The target was a DUF6416 domain-containing protein from Saccharomonospora.

Target sequence: MFADDDPVWEQHSGGRGHRDRPEWRCPDDLALAETFYGTVRGRAKVFLDVLIDHPGILLGVTDLHHLTGEDAFGTRRSVAGVVSGLHRAHRDSGRRYPFHWWGGDFVCYGMKPGVAELFRRAREGGAA

Starting minibinder sequence: SEAERVVAEARELKAYTESKGYTSLAKMVDMFLSHFLRSRSKDYLEELKELIRYVQKEVREKEQ

Folding the sequences together gives this model.
Amino acid sequence: MFADDDPVWEQHSGGRGHRDRPEWRCPDDLALAETFYGTVRGRAKVFLDVLIDHPGILLGVTDLHHLTGEDAFGTRRSVAGVVSGLHRAHRDSGRRYPFHWWGGDFVCYGMKPGVAELFRRAREGGAA
Amino acid sequence: SEAERVVAEARELKAYTESKGYTSLAKMVDMFLSHFLRSRSKDYLEELKELIRYVQKEVREKEQ
């Protein structure tokens, strides 16, 4: 389990092409997180929910497959396809992705605990 | 066996990264090693192998 200040979050492959965007801040970005979460649909939302529920844990494809029970999470390529469904929400947010990934072939994914808490609140309050 | 070789490689890599102060990389290796040891599944073994390659690459970059 990795705390928010762990150097692992700075040594990942994630954030390419948008490293000049600000990170998500709890609680300041709650309204943006509500919009982001409310925009995301289908399996991309399932992917987010798994990360939100496992703050600071790096999850490989096998973990994602077991936690979701869905074949869409059965290979690295299919998971990358699911993650691509976040593109519009990410583009519109003006923020970095709310999660990170490692390896050129996306060996694992993870969400900082503070970002997970922000999105947990967004999920709970997003019905409004 | 292949599993025994990969586990030994992971333990050695964890120990090396710890000794160099690459704490985040050591934690990543430990997490994936633990996932394999609990499950003993071929899928987790393959993911551990890929993580080892990633960590070895990161170590080379840090040391150059």
């Amino acid at each position: 389990m990795f705390a928010d200040d762990d150097p692992v979050w700075e040594q990942h492959s994630g954030g390419r092409g948008h490293r000049d965007r600000p990170e998500w801040r709890c609680p300041d970005d709650l309204a943006l997180a509500e919009t982001f979460y409310g925009t995301v649909r289908g399996r991309a939302k399932v992917f987010l929910d798994v990360l939100i529920d496992h703050p600071g844990i790096l999850l490989g494809v096998t973990d994602l497959h077991h936690l979701t029970g869905e074949d869409a999470f059965g290979t690295r390529r299919s998971v990358a396809g699911v993650v691509s469904g976040l593109h519009r929400a990410h583009r519109d947010s003006g923020r970095r992705y709310p999660f990170h990934w490692w390896g050129g072939d996306f060996v694992c994914y993870g969400m900082k605990p503070g970002v997970a808490e922000l999105f947990r609140r967004a999920r709970e309050g997003g019905a409004a | 066996s292949e599993a025994e070789r990969v586990v030994a490689e992971a333990r050695e890599l964890k120990a090396y990264t710890e000794s160099k102060g690459y704490t985040s990389l050591a934690k990543m290796v430990d997490m994936f090693l633990s996932h394999f040891l609990r499950s003993r599944s071929k899928d987790y073994l393959e993911e551990l192998k890929e993580l080892i390659r990633y960590v070895q690459k990161e170590v080379r970059e840090k040391e150059q």

All structures and effects on binding described here were computed predictions, not laboratory measurements.

The first round made the change Asp43Ser in helix 3 of the binder. With this change, affinity for the target was predicted to hold steady. Asp43 had rested against the target's Thr62, whereas the shorter serine only grazed it, which suggested that this contact contributed little. The starting design remained the current lead.

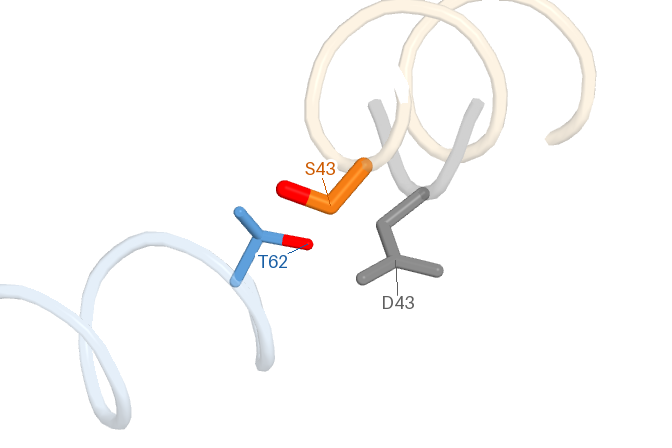
Asp43Ser beside the target's Thr62, with the old side chain in gray, the new one in orange and target residues in blue. These views use one predicted model apiece and draw its polar contacts as dashes; the text follows the consensus of the predictions, so the two can differ.

Round two combined Lys27Leu in helix 2 with Glu47Ser in helix 3. In the prediction, this variant seemed to bind far less strongly than the current lead. Lys27 had lain against the target's Phe2 and formed a salt bridge with its Asp6, while Glu47 had hydrogen-bonded to both the backbone and the side chain of the target's Thr62. The variant could not be placed reliably on the target. Leucine lacks the charge of lysine and serine the reach of glutamate, so either change could have been responsible.

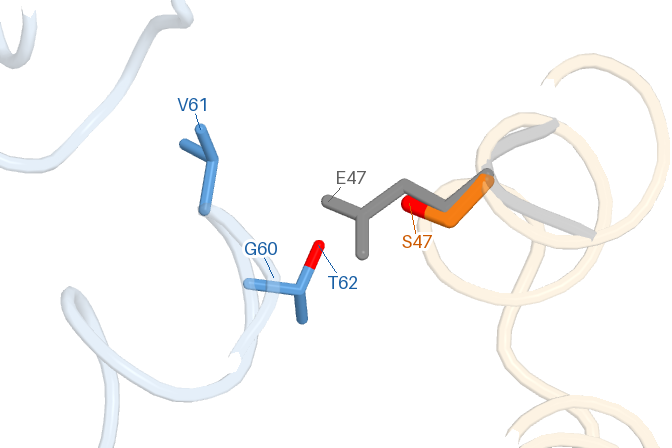
Glu47Ser near the target's Gly60, Val61 and Thr62, with the variant superimposed on the earlier design's pose.

Round three tested Tyr44Asp in helix 3. The resulting complex was predicted to be much less tight than that of the current lead. The tyrosine had covered the target's Thr62 and Asp63 and hydrogen-bonded to the latter. No dependable binding arrangement emerged for the variant, but aspartate would remove the ring and bring a negative charge close to Asp63, a plausible double penalty.

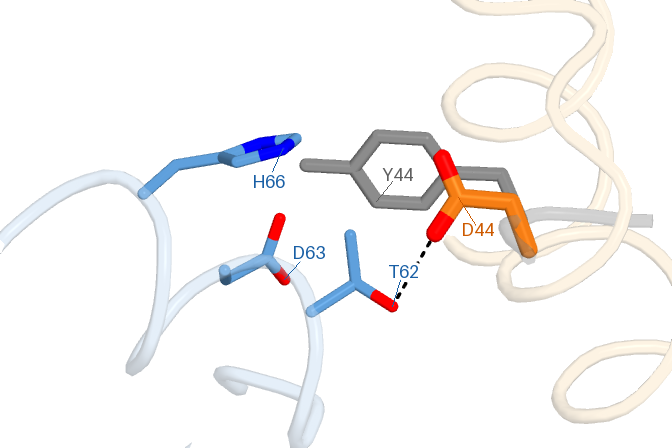
Tyr44Asp with the target's Thr62, Asp63 and His66.

Round four reversed a charge in helix 3 with Glu47Lys. By the model's reckoning, the variant was a far weaker binder than the current lead. Its position on the target was uncertain, leaving only the old contacts to reason from. A glutamate carboxylate can accept hydrogen bonds from both a backbone amide and a hydroxyl, as offered by the target's Thr62. The charged amine of lysine is a donor and presumably could not take over that role.

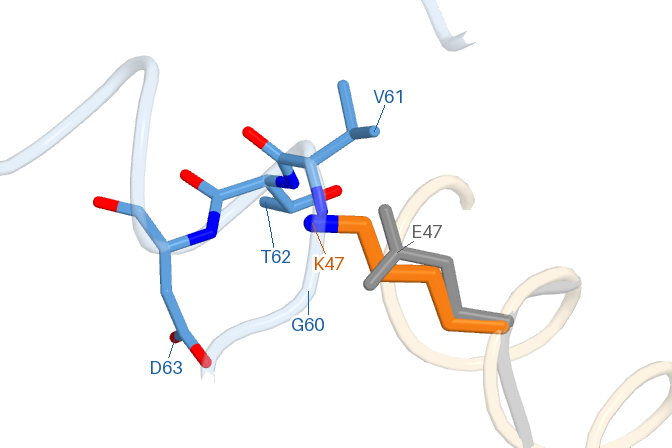
Glu47Lys overlaid on the earlier design's pose, alongside the target's Gly60, Val61, Thr62 and Asp63.

Round five introduced Met28Ile in helix 2, which was computed to be a roughly affinity-neutral change. Like methionine, isoleucine nestled against the target's Val8, Leu58 and Trp102, so this hydrophobic patch appeared to accept either side chain.

Nearby contacts were traded. The binder's Ser24 lost its hydrogen bond to the target's Asp6 but gained one to the backbone of Pro7, along with a contact with Gln11. The binder's Phe32 reached the target's Leu58, while its Tyr54 parted from the target's Trp102. Met28 was retained.

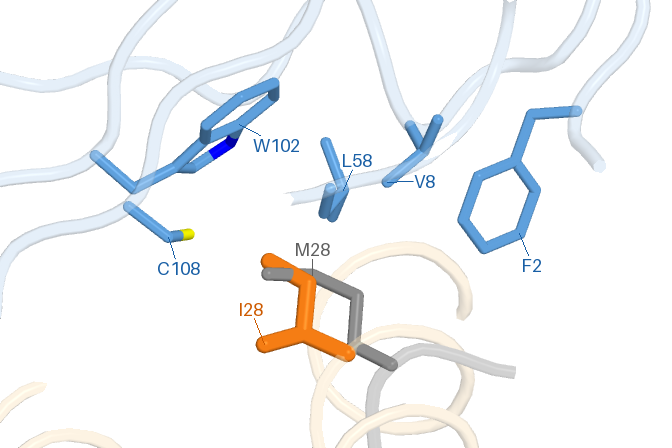
Met28Ile among the target's Phe2, Val8, Leu58, Trp102 and Cys108.

Round six trimmed a side chain with Glu47Ala. With alanine in this position, the binder's affinity was expected to fall below that of the current lead. The modelled placement was too doubtful to yield new contacts, but a methyl group cannot reproduce the hydrogen bonds to the target's Thr62. Since no positive charge was added, the result suggested that the glutamate was valuable in its own right.

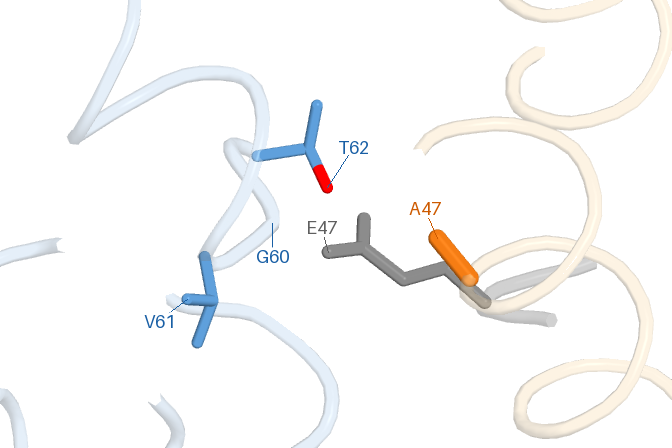
Glu47Ala beside the target's Gly60, Val61 and Thr62.

Round seven paired Lys27Trp with Glu47Thr. As modelled, the variant appeared to bind much less strongly than the current lead, and it found no well-defined seat on the target. Tryptophan could not preserve the salt bridge to the target's Asp6, and threonine was probably too short to engage the target's Thr62 as glutamate had. The two effects could not be separated.

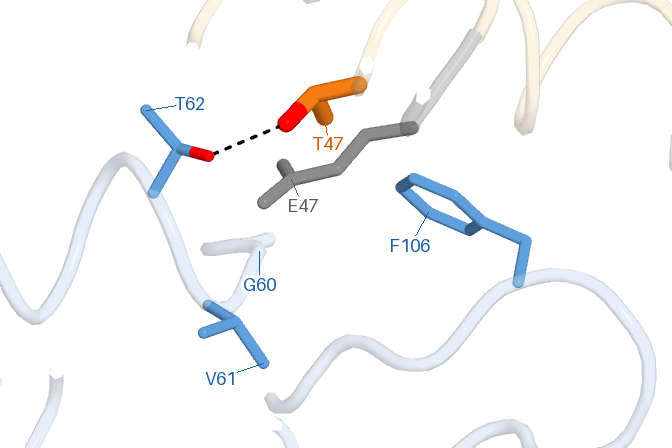
Glu47Thr with the target's Gly60, Val61, Thr62 and Phe106.

Round eight made two changes in helix 3, Glu47Gln and Tyr54Arg. The computed complex was far less tight than that of the current lead, and its geometry was unreliable. Glutamine kept the length of glutamate but lost the charge that may have strengthened the bonds to the target's Thr62. Arginine replaced a ring that had leaned on the target's Trp102 and Gly103. Either loss might have mattered, so glutamine could not be judged alone.

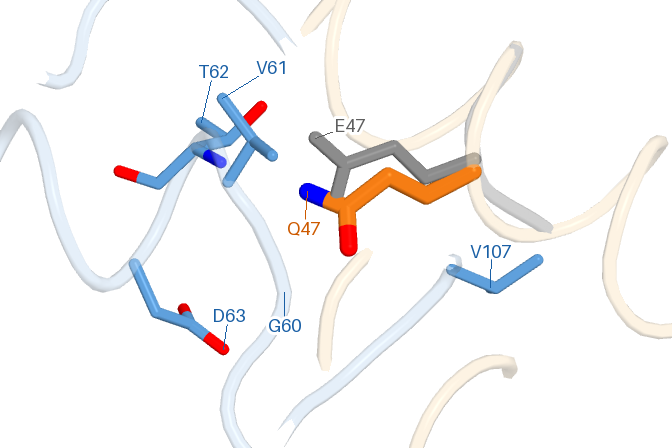
Glu47Gln near the target's Gly60 to Asp63 and Val107, with the variant fitted onto the earlier design's pose.

Round nine enlarged a helix 3 side chain with Leu51Phe. The model rated the variant about as good a binder as the current lead. Phenylalanine touched the target's Val107 just as leucine had, while the binder's Ser24 lost its hydrogen bond to the target's Asp6. The extra bulk found no new partner, and the change was not carried forward.

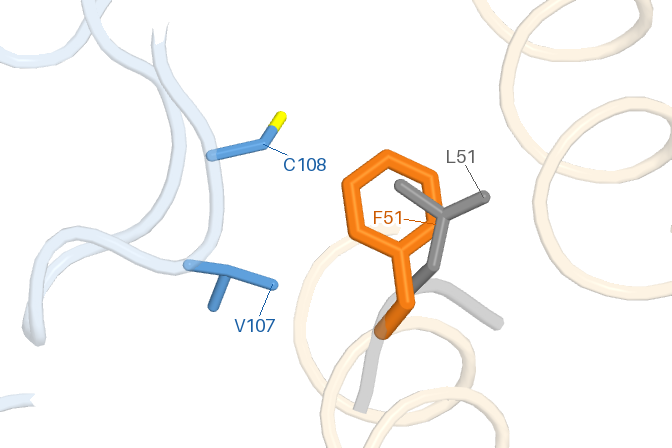
Leu51Phe next to the target's Val107 and Cys108.

Round ten tested Lys27Thr in helix 2. For the binder in complex with the target, this was predicted to be a strongly affinity-reducing change. Where the variant sat was unclear. Lysine had offered a long hydrocarbon stem suited to the target's Phe2 and a charged tip for its Asp6, and the short, neutral threonine probably could not serve both. This single change indicated that position 27 mattered even with Glu47 intact.

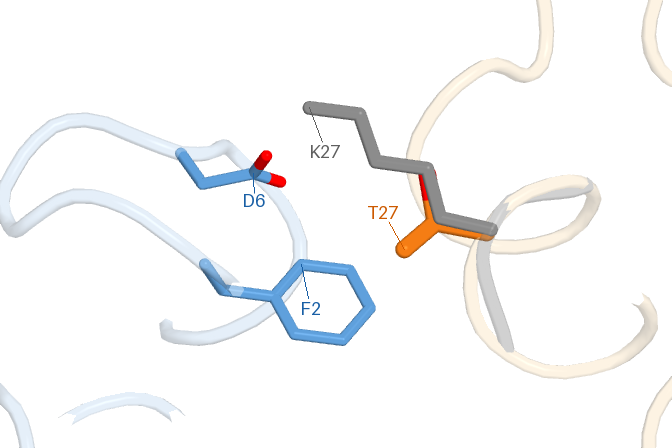
Lys27Thr superimposed on the earlier design's pose, with the target's Phe2 and Asp6.

Round eleven introduced His35Lys in helix 2. With this lysine, the binder's affinity was predicted to rise sharply. Histidine had only brushed the target's Leu58 and Asp63. Lysine hydrogen-bonded to the backbone of Leu58, lay along Asp63 and formed a salt bridge with it, so its greater reach and positive charge seemed well matched to this site. The binder's Phe32 and Tyr54 also gained contacts with the target's Leu58 and Phe106, respectively. The His35Lys variant became the current lead.

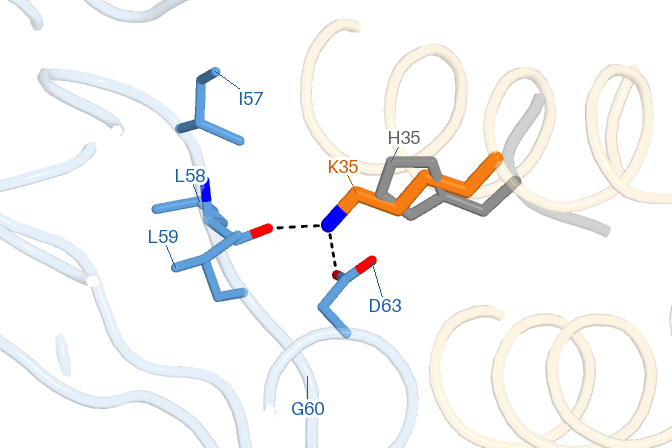
His35Lys alongside the target's Ile57, Leu58, Leu59, Gly60 and Asp63.

Round twelve added Met28Tyr to that design. From the prediction, the variant seemed to bind far less strongly than the current lead. Methionine had touched the target's Val8, Leu58 and Trp102, whereas tyrosine kept Leu58 but exchanged the other two for Phe106 and Cys108. As isoleucine had been tolerated, the rigid, hydroxyl-tipped ring was probably a poor fit for this patch.

Elsewhere, the binder's Phe32 and Tyr54 lost touch with the target's Cys108 and Gly103. Its Asp43 gained a contact with the target's Thr62, and its Glu50 a salt bridge with the target's Arg76, but these evidently did not compensate.

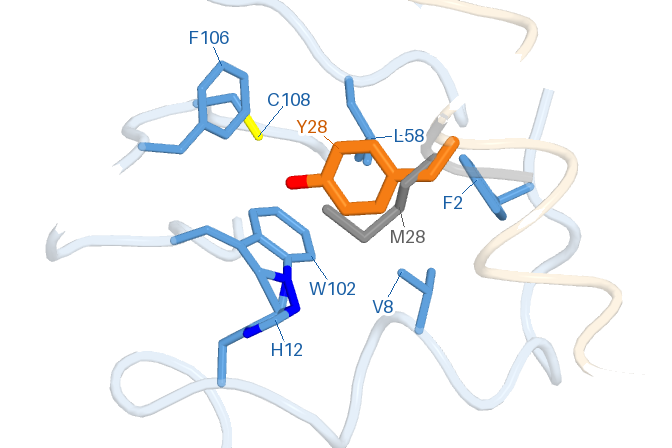
Met28Tyr among target residues including Val8, Leu58, Trp102, Phe106 and Cys108.

Round thirteen combined Phe32Trp in helix 2 with Leu51Ala in helix 3. The complex was predicted to be tighter than that of the current lead. Both positions kept their target partners: Leu58, Phe106 and Cys108 for residue 32, and Phe106 for residue 51. The smaller alanine may have made room for the larger ring, although neither change could be credited alone.

The binder's Tyr54 gained a hydrogen bond to the target's Trp102, and its Asp43 and Glu50 again engaged the target's Thr62 and Arg76. Its Glu47 gave up contacts with the target's Gly60 and Val61 backbone but also escaped the like charge of Asp63. Both changes joined His35Lys in the current lead.

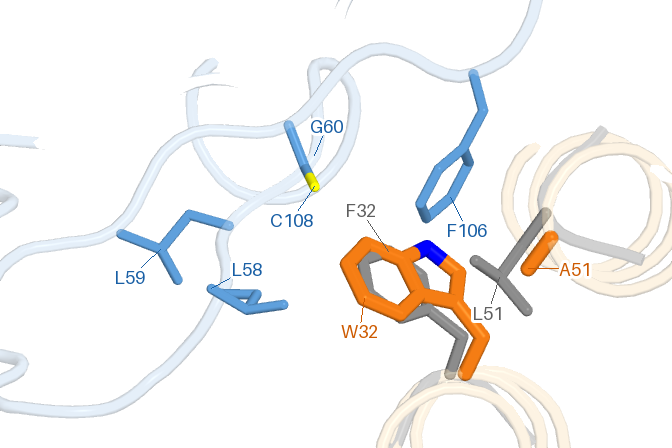
Phe32Trp and Leu51Ala with the target's Leu58, Leu59, Gly60, Phe106 and Cys108.

Round fourteen tested Met31His in helix 2. By the model's estimate, the variant was a weaker binder than the current lead. Methionine had pressed against the target's Phe2 and Leu58. Histidine kept the first contact but replaced the second with a hydrogen bond to the Leu58 backbone, and the binder's Ser24 picked up a contact with the target's Pro7. Nonpolar packing appeared to be worth more here than the added polar bond.

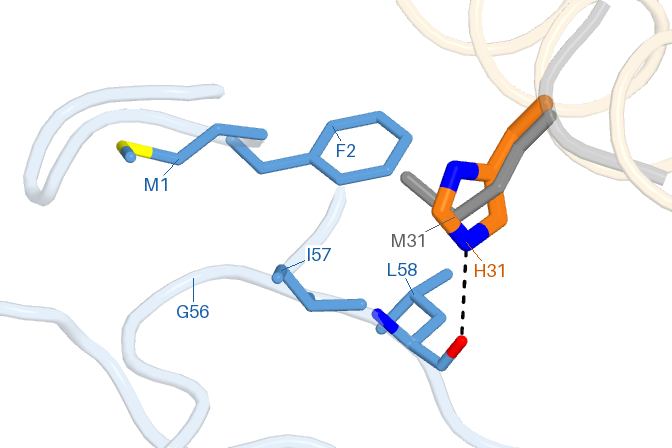
Met31His near the target's Met1, Phe2, Gly56, Ile57 and Leu58.

Round fifteen paired Ala51Val with Tyr54Phe. Together they were computed to reduce affinity relative to the current lead. Valine, like alanine, touched the target's Phe106. Phenylalanine also stayed against Phe106 but lost both the hydrogen bond and the packing that tyrosine had made with the target's Trp102, and the binder's Met28 parted from Trp102 as well. The missing hydroxyl was a plausible cause, though crowding by valine could not be excluded.

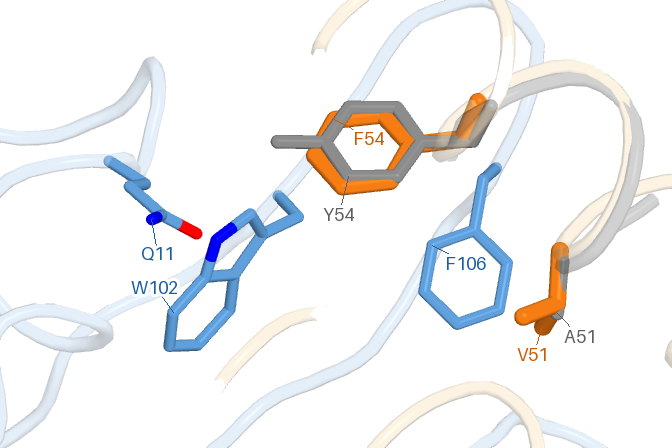
Tyr54Phe and Ala51Val beside the target's Gln11, Trp102 and Phe106.

Round sixteen combined Glu47Leu with Tyr54Phe. With both in place, affinity was expected to fall steeply. Leucine made neither of glutamate's hydrogen bonds and scarcely reached the target's Thr62 and Phe106. Phenylalanine still lay against the target's Trp102 and Phe106, but without the hydrogen bond to Trp102. The binder's Met28 again lost Trp102, while its Trp32 gained the target's Gly60. The loss of polar bonds at both changed positions offered a likely explanation, consistent with the earlier sensitivity of Glu47.

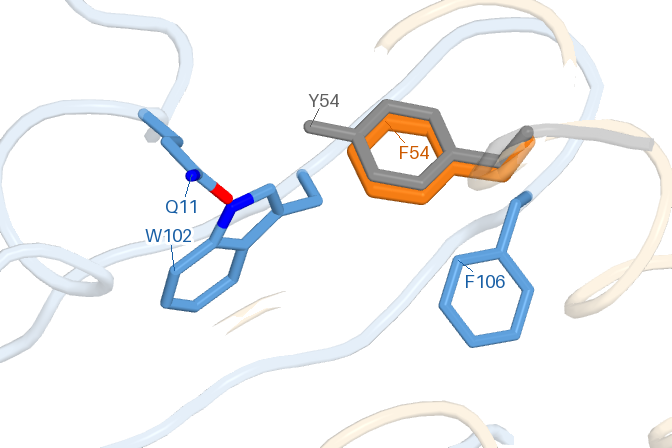
Tyr54Phe with the target's Gln11, Trp102 and Phe106.

Round seventeen reversed a charge in helix 2 with Lys27Asp. In the model, this variant seemed to bind much less strongly than the current lead. Aspartate still touched the target's Phe2, but the salt bridge to Asp6 was gone, and the two acids may have repelled each other. The binder shifted on the target: its Trp32 and Ala51 left the target's Phe106 and its Tyr54 lost the hydrogen bond to Trp102, although its Glu50 settled against the target's Arg76.

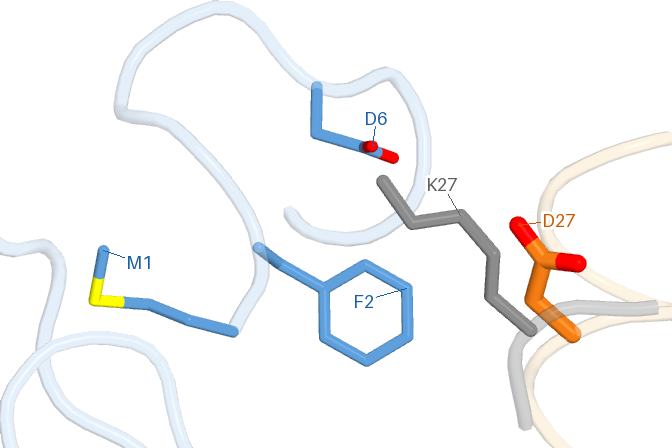
Lys27Asp next to the target's Met1, Phe2 and Asp6.

Round eighteen tried Met28Tyr again, now alongside Trp32 and Ala51. The predicted complex was far less tight than that of the current lead. Methionine had spanned the target's Val8, Leu58, Trp102 and Phe106, of which tyrosine retained only Leu58. The binder's Ser24 gained the target's Pro7, but Trp32, Ala51 and Tyr54 lost, respectively, their contacts with the target's Leu58 and Phe106 and the hydrogen bond to Trp102. Once more the ring appeared to disturb the surrounding packing.

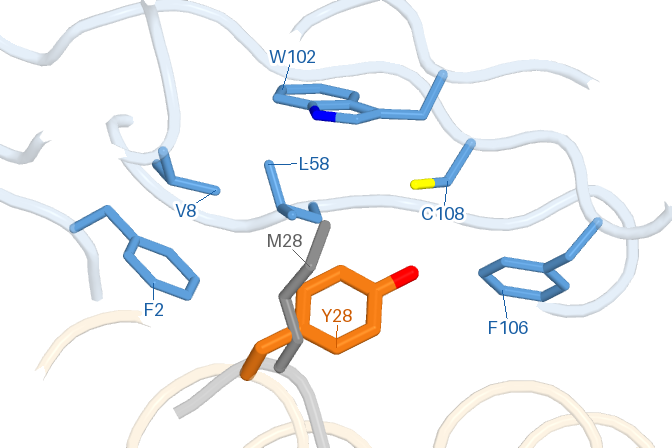
Met28Tyr amid the target's Phe2, Val8, Leu58, Trp102, Phe106 and Cys108.

The best design was therefore that of round thirteen, carrying Phe32Trp, His35Lys and Leu51Ala. It was predicted to bind far better than the starting design, with a confidently modelled interface.

Final binder sequence: SEAERVVAEARELKAYTESKGYTSLAKMVDMWLSKFLRSRSKDYLEELKEAIRYVQKEVREKEQ

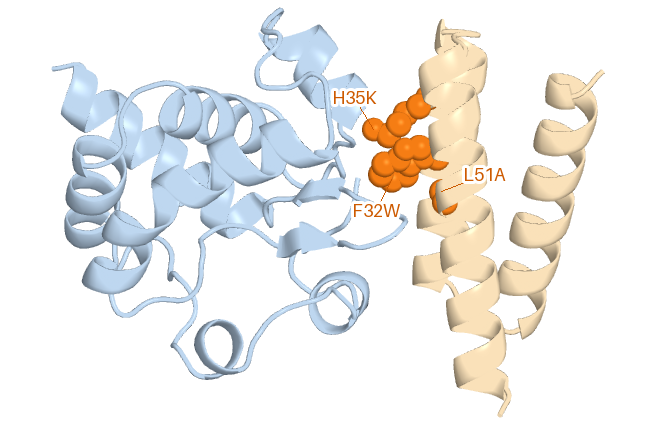
The whole final complex, with the target in pale blue, the binder in pale orange and the side chains changed by Phe32Trp, His35Lys and Leu51Ala as orange spheres.

On helix 2 of the binder, the predictions favored a hydrophobic center flanked by long, positively charged side chains. Met28, Met31 and Trp32 together covered the target's Phe2, Val8, Leu58, Trp102, Phe106 and Cys108, while Lys27 and Lys35 paired with the target's Asp6 and Asp63. Position 28 also accepted isoleucine in the starting design, and tryptophan at 32 was favored in combination with alanine at 51.

On helix 3, they favored glutamate at 47 to hydrogen-bond to the target's Thr62 and tyrosine at 44 to engage its Thr62 and Asp63. Tyrosine at 54, bonded to the target's Trp102, also appeared useful, though it was never changed alone. Position 43 tolerated serine, and the binder's Ser24 and Glu50 made polar contacts whose worth went untested. The predictions argued against replacing Lys27 or Glu47, and against aspartate at 44, tyrosine at 28 or histidine at 31.